# Designing a nanobody against GpW protein from Sphingomonadaceae

Target sequence: MAFSQTDLDTLRAAIASGVMRVRYADGREVTYQSTEAMLTAEQRIMDAIASAPGSGRRRRRAPAWRNGC

Starting nanobody, numbered sequentially along the chain: EVQLVESGGGLVQPGGSLRLSCAASGFTDDIYMDYWVRQAPGKGLEWVATIFSINGATYYVDSVKGRFTISRDNAKKSLYLQMNSLRAEDTAVYYCARRVYEYDSSGYLVPADDYRGQGTLVTVSS

Predicted starting complex, target first:
């Protein structure tokens, strides 16, 4: 369930216009129950984007964790 | 039919100020976001600032917070970027852009077309 900047922008547009029905880039259609639910989703999407593998990945060579070594 | 035209770029000294303008014409959508992106020499596009049409909410990249202000004048159909305390790293071609939104047949808000102007060069150099 990956979120993108496009998804964040779409949710923000919906919040701005008072619209509670949002379709995300992966095709999911979500109807929020309230503005508060949308603001909560905004924060979750912001956090998910900040944690995306491409932004915080530090792979260099460290496979020791795969087998519990 | 639709057009975004930037202006106001130029050469400015470090610490100086510059105001970019972007005239929008031919658009009929009510729900959109206007934003600025920039491209420094030899680098990719970097998002700078966004303003939403309906509620006027603004967002900025951390490197420009407190120095740049995005605004709109709805009567003039114009987008502005006020750039203060300019630094050498702000040197770039600046593009204004608009992403429009629409409802699909089931009433869900979706992003539609994305538009970008031709760009205006800002050079910060002594």
């Amino acid at each position: 369930m990956a979120f993108s900047q496009t998804d964040l922008d779409t949710l923000r547009a919906a919040i701005a216009s008072g619209v509670m029905r949002v379709r995300y880039a992966d095709g999911r259609e979500v109807t929020y129950q309230s503005t508060e639910a949308m603001l909560t989703a905004e924060q979750r999407i912001m956090d998910a984007i900040a944690s995306a593998p491409g932004s915080g990945r530090r792979r260099r060579r460290a496979p020791a964790w795969r087998n519990g070594c | 039919e639709v057009q975004l035209v930037e202006s106001g770029g130029g050469l400015v000294q470090p610490g100086g100020s510059l105001r970019l303008s972007c005239a929008a014409s031919g658009f009929t959508d009510d729900i959109y976001m206007d934003y600025w992106v920039r491209q420094a020499p030899g680098k990719g596009l970097e998002w700078v600032a966004t303003i939403f049409s309906i509620n006027g909410a603004t967002y900025y990249v951390d490197s420009v917070k407190g120095r740049f202000t995005i605004s709109r004048d709805n009567a003039k159909k114009s987008l502005y970027l006020q750039m203060n305390s300019l630094r050498a790293e702000d040197t770039a071609v600046y593009y204004c852009a608009r992403r429009v939104y629409e409802y699909d047949s089931s009433g869900y808000l979706v992003p539609a077309d994305d538009y970008r102007g031709q760009g205006t060069l800002v050079t910060v150099s002594s």

All structures and effects on binding described here are computed predictions, not laboratory measurements.

## Design 1: p.Tyr101Asn and p.Val110Glu

Both substitutions lie in the binder's third hypervariable loop, CDR3. The reference, meaning the best design so far, is the starting nanobody, whose contacts are unknown because it has no reliable pose. Would this variant be predicted to bind more weakly or more strongly?

Prediction: More weakly, most likely. Its placement is also uncertain, so contacts offer no explanation.

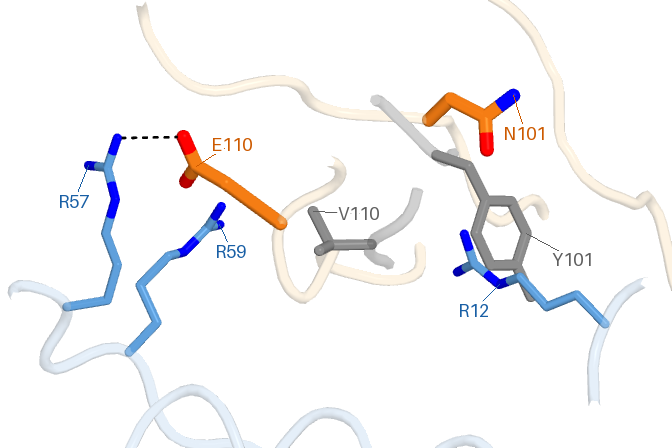
The p.Tyr101Asn and p.Val110Glu sites, with the old binder overlaid on the new pose: old side chains gray, new ones orange, and target Arg12, Arg57 and Arg59 blue. These views use one predicted model apiece and draw its polar contacts as dashes; only those that persist from model to model count as bonds in the text.

## Design 2: p.Leu109Ile

Should we expect this CDR3 substitution, which moves a side-chain branch, to boost binding?

Prediction: No, expect about the same, so the reference stays. A pose does emerge, with Ile109 against target Ala13, Ala14 and Val19 and its backbone hydrogen-bonded to that of target Arg21. Similar size and hydrophobicity may explain the tie.

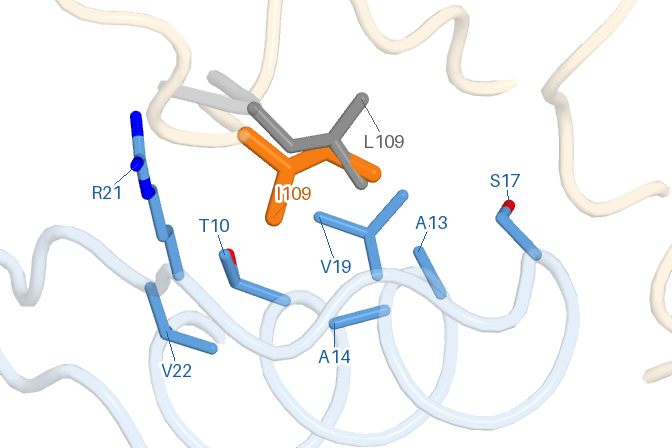
An overlay of p.Leu109Ile near target Ala13, Ala14, Val19 and Arg21.

## Design 3: p.Ser106Trp and p.Pro111Asn

CDR3 gains a bulky ring and loses a rigid proline. In which direction does predicted binding move?

Prediction: Downward: it deteriorates. No dependable pose emerges, and neither substitution can be singled out.

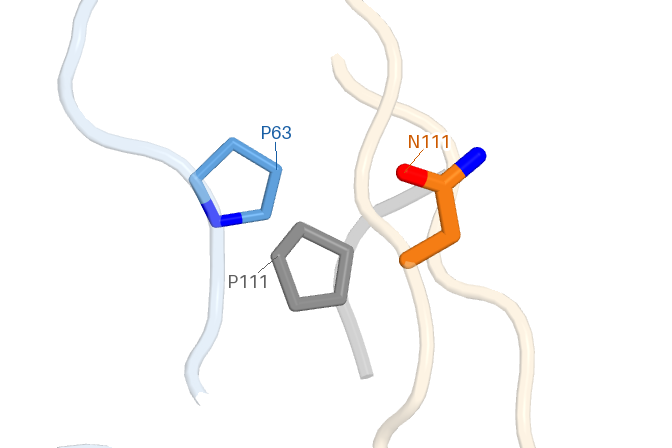
An overlay of p.Pro111Asn near target Pro63.

## Design 4: p.Tyr101Gln

A flexible amide replaces an aromatic ring in CDR3. Is modelled binding weaker or stronger?

Prediction: Weaker, most likely. The pose remains unresolved, but together with the asparagine variant, this suggests that position 101 prefers a ring.

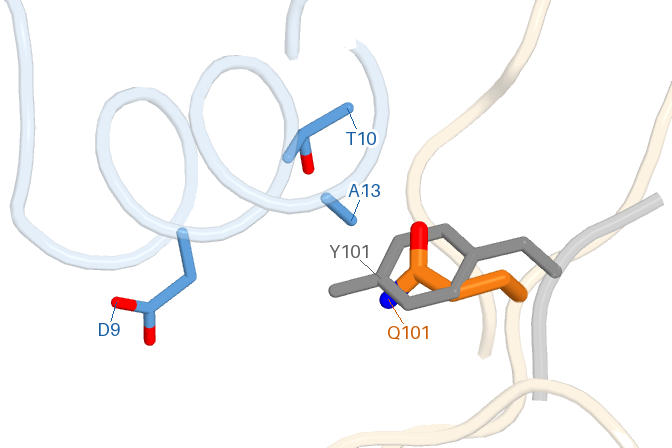
The p.Tyr101Gln site beside target Asp9, Thr10 and Ala13.

## Design 5: p.Tyr108Asn

Another CDR3 tyrosine becomes a small amide. Should we expect a boost?

Prediction: No, expect a decline. Lost aromatic surface may be responsible, though there is no trustworthy pose to check.

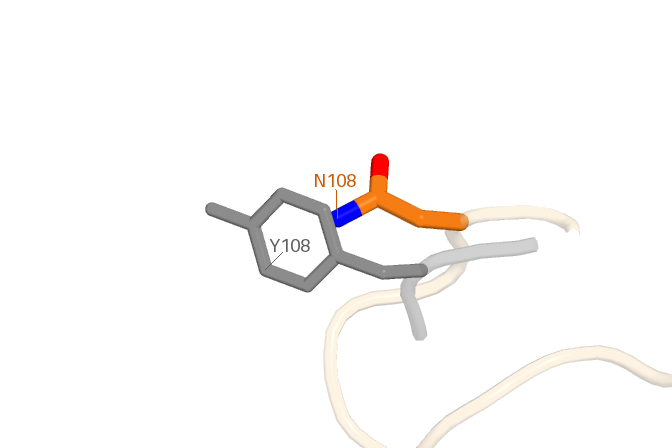
An overlay of p.Tyr108Asn, with no target residue close enough to draw.

## Design 6: p.Phe52Trp and p.Tyr59Gln

In the binder's CDR2, one ring grows and another disappears. Which way does predicted binding go?

Prediction: Downward. The binder still cannot be placed with confidence, leaving the cause open.

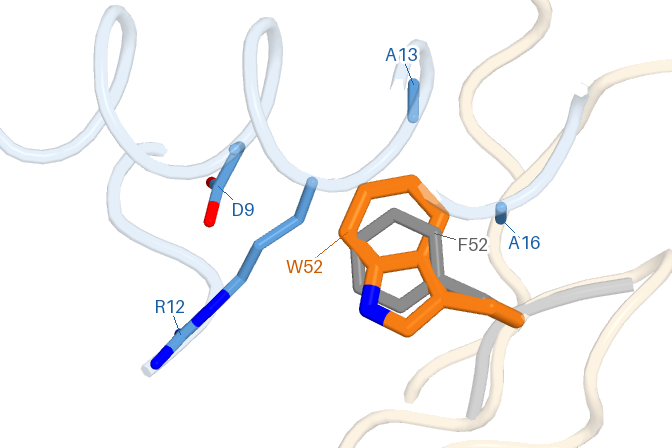
An overlay of p.Phe52Trp near target Asp9, Arg12, Ala13 and Ala16.

## Design 7: p.Tyr101Phe and p.Ser106Asp

CDR3 loses a tyrosine hydroxyl and gains a negative charge. Is binding expected to be weaker or stronger?

Prediction: Stronger, most likely, and this becomes the reference. Phe101 rests on the target helix at Asp9, Thr10 and Ala13. Asp106 forms a backbone-mediated hydrogen bond with target Arg21, although it lies near the similarly charged target Glu29. A plain ring may suit the helix face, but either substitution could supply the gain.

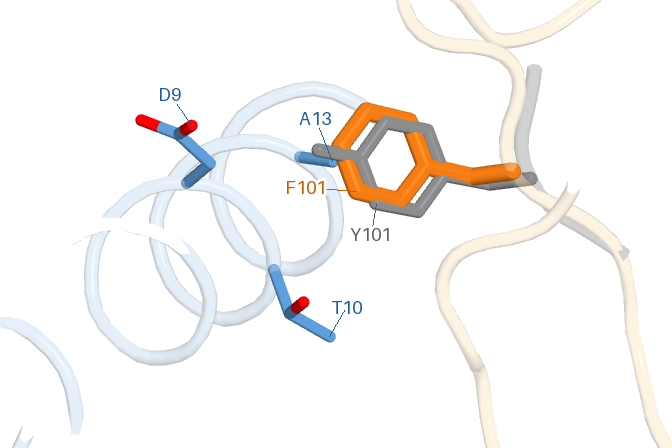
The p.Tyr101Phe site beside target Asp9, Thr10 and Ala13.

## Design 8: p.Tyr103Arg

Tyr103 in CDR3 lies against target Val19. Should we expect arginine to boost binding?

Prediction: Yes, a large boost is likely, making this the reference. Arg103 still touches target Val19. Elsewhere, binder Ile31 and Ile54 now reach target Ser17, and binder Asp106 is no longer close to target Glu29. The benefit may come from better overall seating and less charge repulsion.

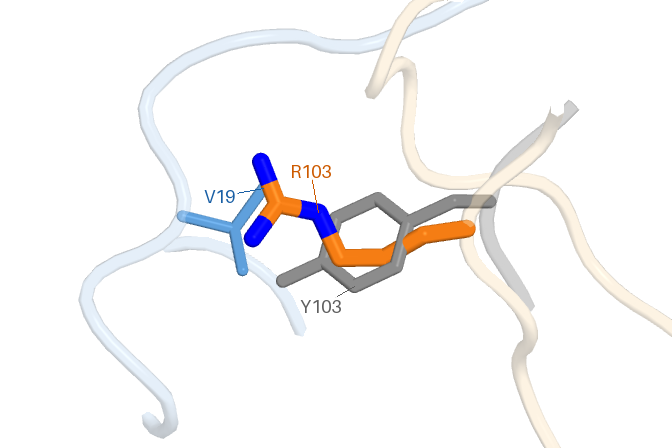
An overlay of p.Tyr103Arg near target Val19.

## Design 9: p.Leu109Trp

Leu109 in CDR3 nestles against target Ala13 and Ala14, and shares backbone hydrogen bonds with target Arg21 and Arg23. In which direction does tryptophan move predicted binding?

Prediction: Sharply downward, and the pose becomes unreliable. The large indole probably cannot fit between the target's helix and strand.

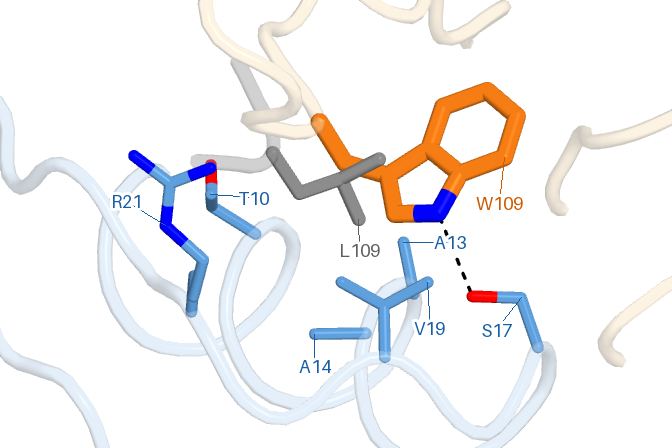
The p.Leu109Trp site beside target Ala13, Ala14, Val19 and Arg21.

## Design 10: p.Phe52Trp and p.Tyr108Trp

Phe52 in CDR2 touches target Arg12 and Ala13, while Tyr108 in CDR3 covers target Arg21, Val22, Arg23 and Glu29. Would larger rings weaken or strengthen modelled binding?

Prediction: Weaken it greatly, most likely. No credible pose remains, perhaps because one or both sites lack room.

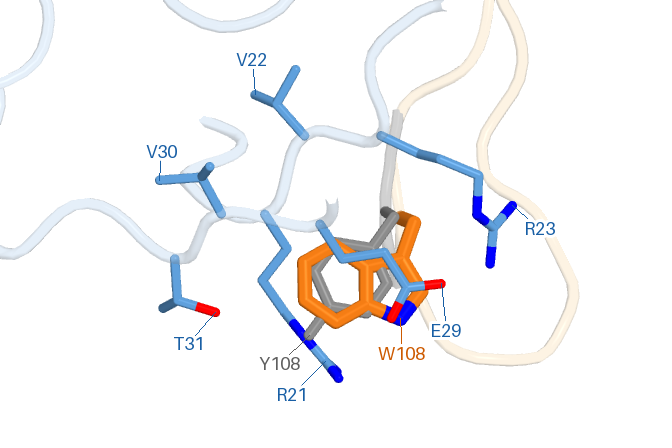
The p.Tyr108Trp site beside target Arg21, Val22, Arg23 and Glu29.

## Design 11: p.Thr50Val and p.Tyr59Trp

In CDR2, Thr50 has no consistent target contact, while Tyr59 leans on target Arg12. Should we expect a boost?

Prediction: No, expect a steep decline and an uncertain pose. Tryptophan may fit poorly against the arginine, or valine may disturb the loop's support.

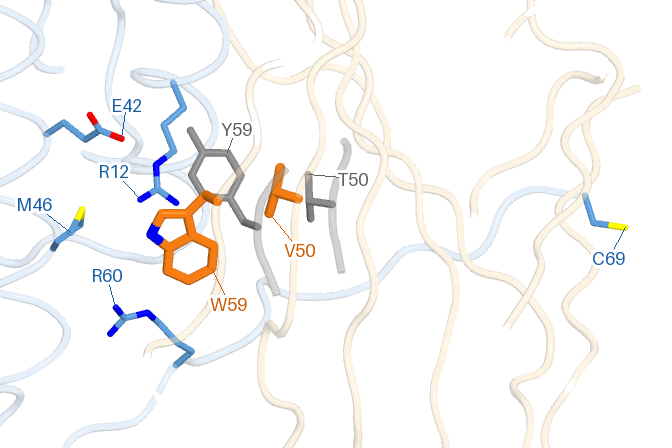
The p.Tyr59Trp and p.Thr50Val sites with target Arg12, Glu42, Met46, Arg60 and Cys69.

## Design 12: p.Tyr35Leu and p.Leu109Phe

Tyr35 in CDR1 makes no lasting target contact. Leu109 in CDR3 touches target Ala13 and Ala14 and pairs with the backbone of target Arg21 and Arg23. Which way does predicted binding move?

Prediction: Far downward. Yet Phe109 keeps those contacts and adds target Ser17 and Val19, while Leu35 reaches target Trp65. The contacts do not explain the loss, although crowding at 109 would agree with the tryptophan result there.

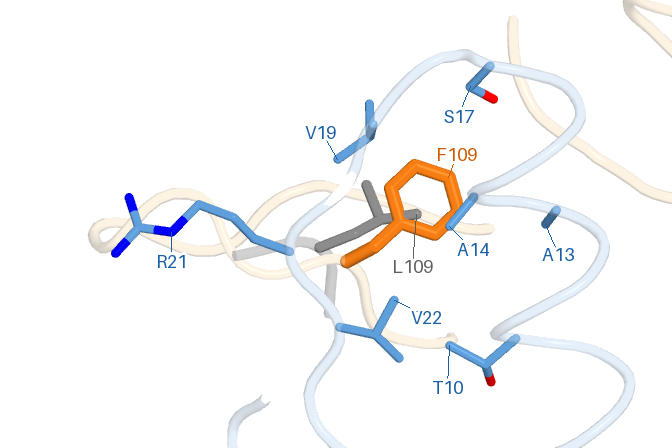
The p.Leu109Phe site beside target Ala13, Ala14, Ser17 and Val19.

## Design 13: p.Arg99Gly and p.Glu102Arg

In CDR3, Arg99 only grazes target Thr6, and Glu102 has no regular partner on the target. Is predicted binding weaker or stronger?

Prediction: Stronger, most likely, and both substitutions enter the reference. Neither new residue steadily touches the target, so the effect may be indirect, through loop shape or charge distribution.

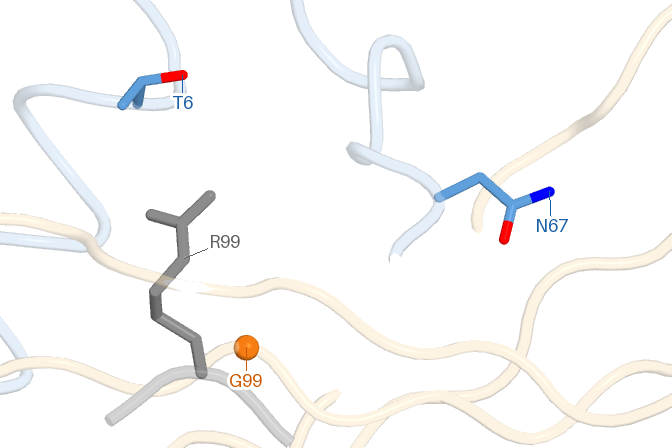
The p.Arg99Gly site with target Thr6 and Asn67.

## Design 14: p.Asn55Ser and p.Tyr108Asn

Asn55 in CDR2 meets target Ala16, and Tyr108 in CDR3 lies across target Arg21, Val22 and Glu29. Should we expect smaller side chains to boost binding?

Prediction: No, expect a large decline, with no well-defined pose. Every design replacing Tyr108 has fared worse, suggesting that tyrosine suits the target's strands, though Ser55 may contribute.

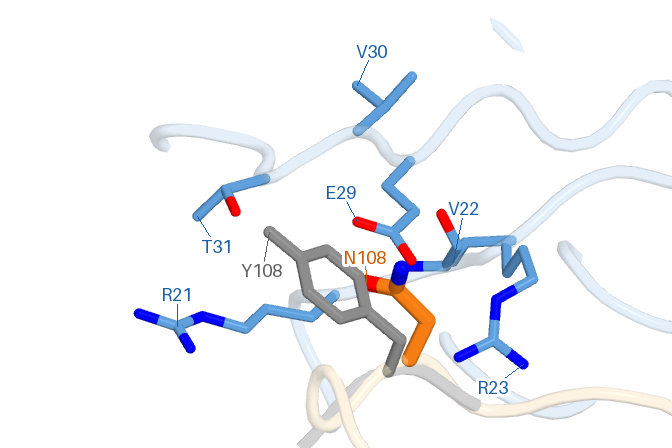
The p.Tyr108Asn site, overlaid on the earlier pose, near target Arg21, Val22 and Glu29.

## Design 15: p.Ile31Asp and p.Arg103Met

Ile31 in CDR1 sits against target Ala13 and Ser17, and Arg103 in CDR3 against target Val19. Where does predicted binding head?

Prediction: Steeply downward. The pose shifts, and Asp31 only brushes target Ala13 and Ser17, while Met103 retains the valine contact. Losing hydrophobic packing at 31, positive charge at 103, or both could explain it.

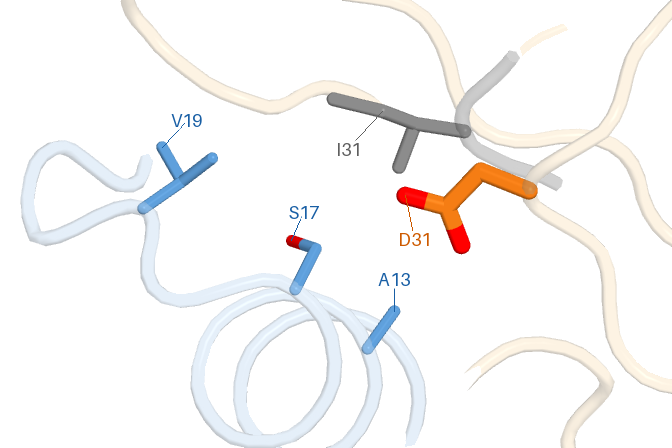
The p.Ile31Asp site beside target Ala13, Ser17 and Val19.

## Design 16: p.Tyr59Arg and p.Gly107His

Tyr59 in CDR2 contacts target Arg12, and Gly107 in CDR3 skims target Val19 and Arg21. Would modelled binding be weaker or stronger?

Prediction: Much weaker, most likely, with no reliable placement. Arg59 could repel target Arg12, and histidine may not fit where glycine does.

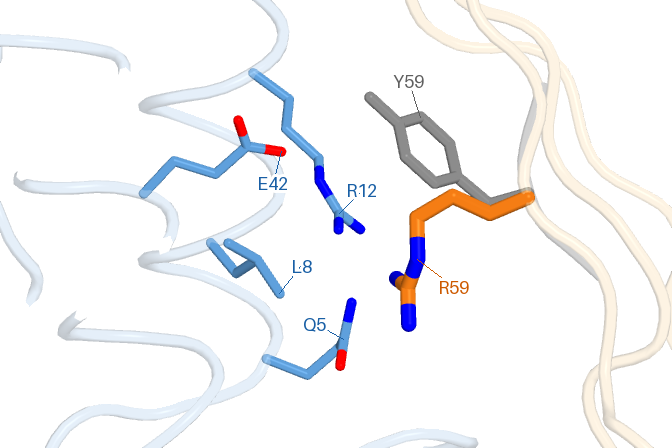
The p.Tyr59Arg site, overlaid on the earlier pose, near target Gln5, Leu8, Arg12 and Glu42.

## Design 17: p.Val110Tyr

Val110 in CDR3 rests against target Arg23. Should we expect tyrosine to boost binding?

Prediction: No, expect essentially no change, so the reference stays. Tyr110 keeps that contact in a shifted pose. Binder Tyr108 gains a hydrogen bond to target Thr31, while binder Ile31 leaves target Ala13, changes that may cancel out.

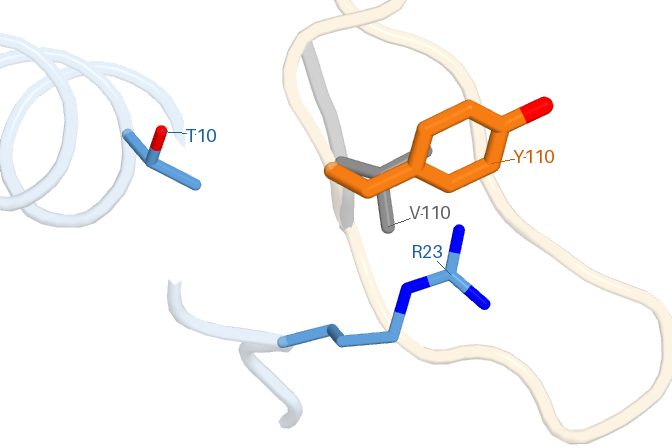
The p.Val110Tyr site beside target Thr10 and Arg23.

## Design 18: p.Ile31Leu and p.Asp104Tyr

Ile31 in CDR1 touches target Ala13 and Ser17. Asp104 in CDR3 forms a salt bridge with target Arg23, near the like-charged target Glu29. In which direction does predicted binding change?

Prediction: Strongly downward. The binder repositions, Leu31 keeps only target Ser17, and Tyr104 hardly reaches target Arg23. Binder Asp106 takes over the salt bridge and binder Leu109 adds target Val19, but these gains apparently cannot replace the original arrangement.

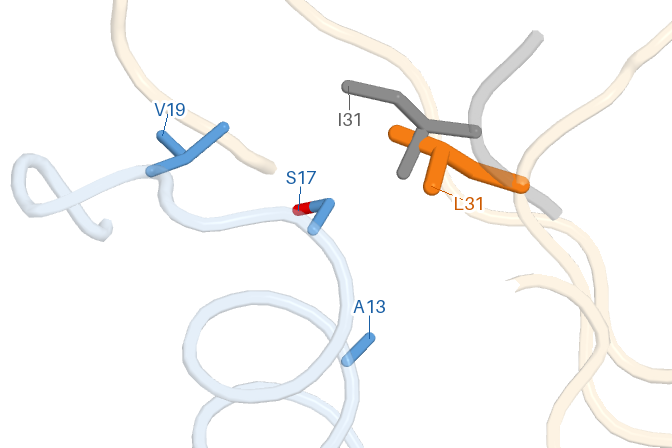
The p.Ile31Leu site beside target Ala13, Ser17 and Val19.

## Design 19: p.Ile54Trp and p.Ala112Asp

Ile54 in CDR2 lies on target Ala16 and Ser17, while Ala112 in CDR3 has no persistent target contact. Is binding expected to be weaker or stronger?

Prediction: Far weaker, most likely, and the pose becomes doubtful. Tryptophan may crowd the target helix, or aspartate may unsettle CDR3.

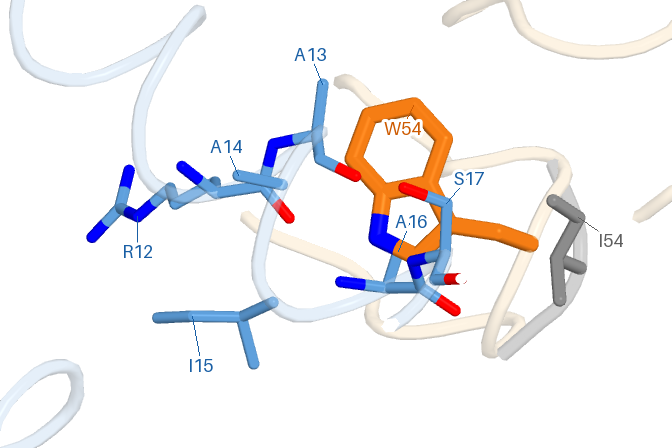
The p.Ile54Trp site, overlaid on the earlier pose, near target Ala13, Ala16 and Ser17.

## What this target wants from a binder

The best overall is design 13, carrying p.Arg99Gly, p.Tyr101Phe, p.Glu102Arg, p.Tyr103Arg and p.Ser106Asp. It is predicted to bind far better than the start, with a confidently modelled interface.

Final sequence: EVQLVESGGGLVQPGGSLRLSCAASGFTDDIYMDYWVRQAPGKGLEWVATIFSINGATYYVDSVKGRFTISRDNAKKSLYLQMNSLRAEDTAVYYCARGVFRRDSDGYLVPADDYRGQGTLVTVSS

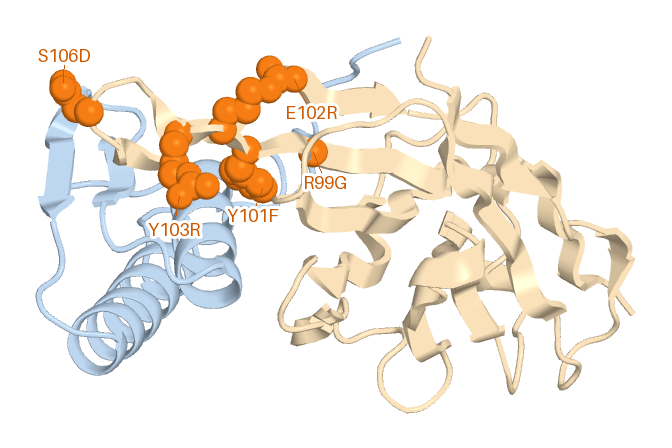
The whole final complex, with the target pale blue, the binder pale orange and side chains that differ from the start as orange spheres.

The predictions favor a binder that covers both the target helix and the neighboring strands. On the helix, binder Phe52 and Phe101 lay rings around target Asp9 and Ala13, Tyr59 meets target Arg12, and Pro111 meets target Thr6 and Thr10. Binder Ile31, Ile54 and Asn55 cover the patch formed by target Ala13, Ala16 and Ser17, whose small side chains seem to suit compact partners. Separately, binder Tyr35 and framework Val37 touch target Trp65.

Along the strands, the predictions favor leucine or isoleucine at binder position 109, where the backbones pair, and tyrosine at 108. They also favor keeping binder Asp104 opposite target Arg23 and Asp106 beside target Arg21. Binder Arg103, against target Val19, gives the only predicted gain traceable to a single substitution, while Gly99 and Arg102 help as a pair without steady contact. Position 110 accepts valine or tyrosine.

The predictions argue against amides at binder positions 101 and 108, and against aromatic bulk at 109. Tryptophan at 52, 54, 59, 106 or 108 and replacement of Ile31 or Asp104 also look unfavorable, though that evidence comes only from paired substitutions.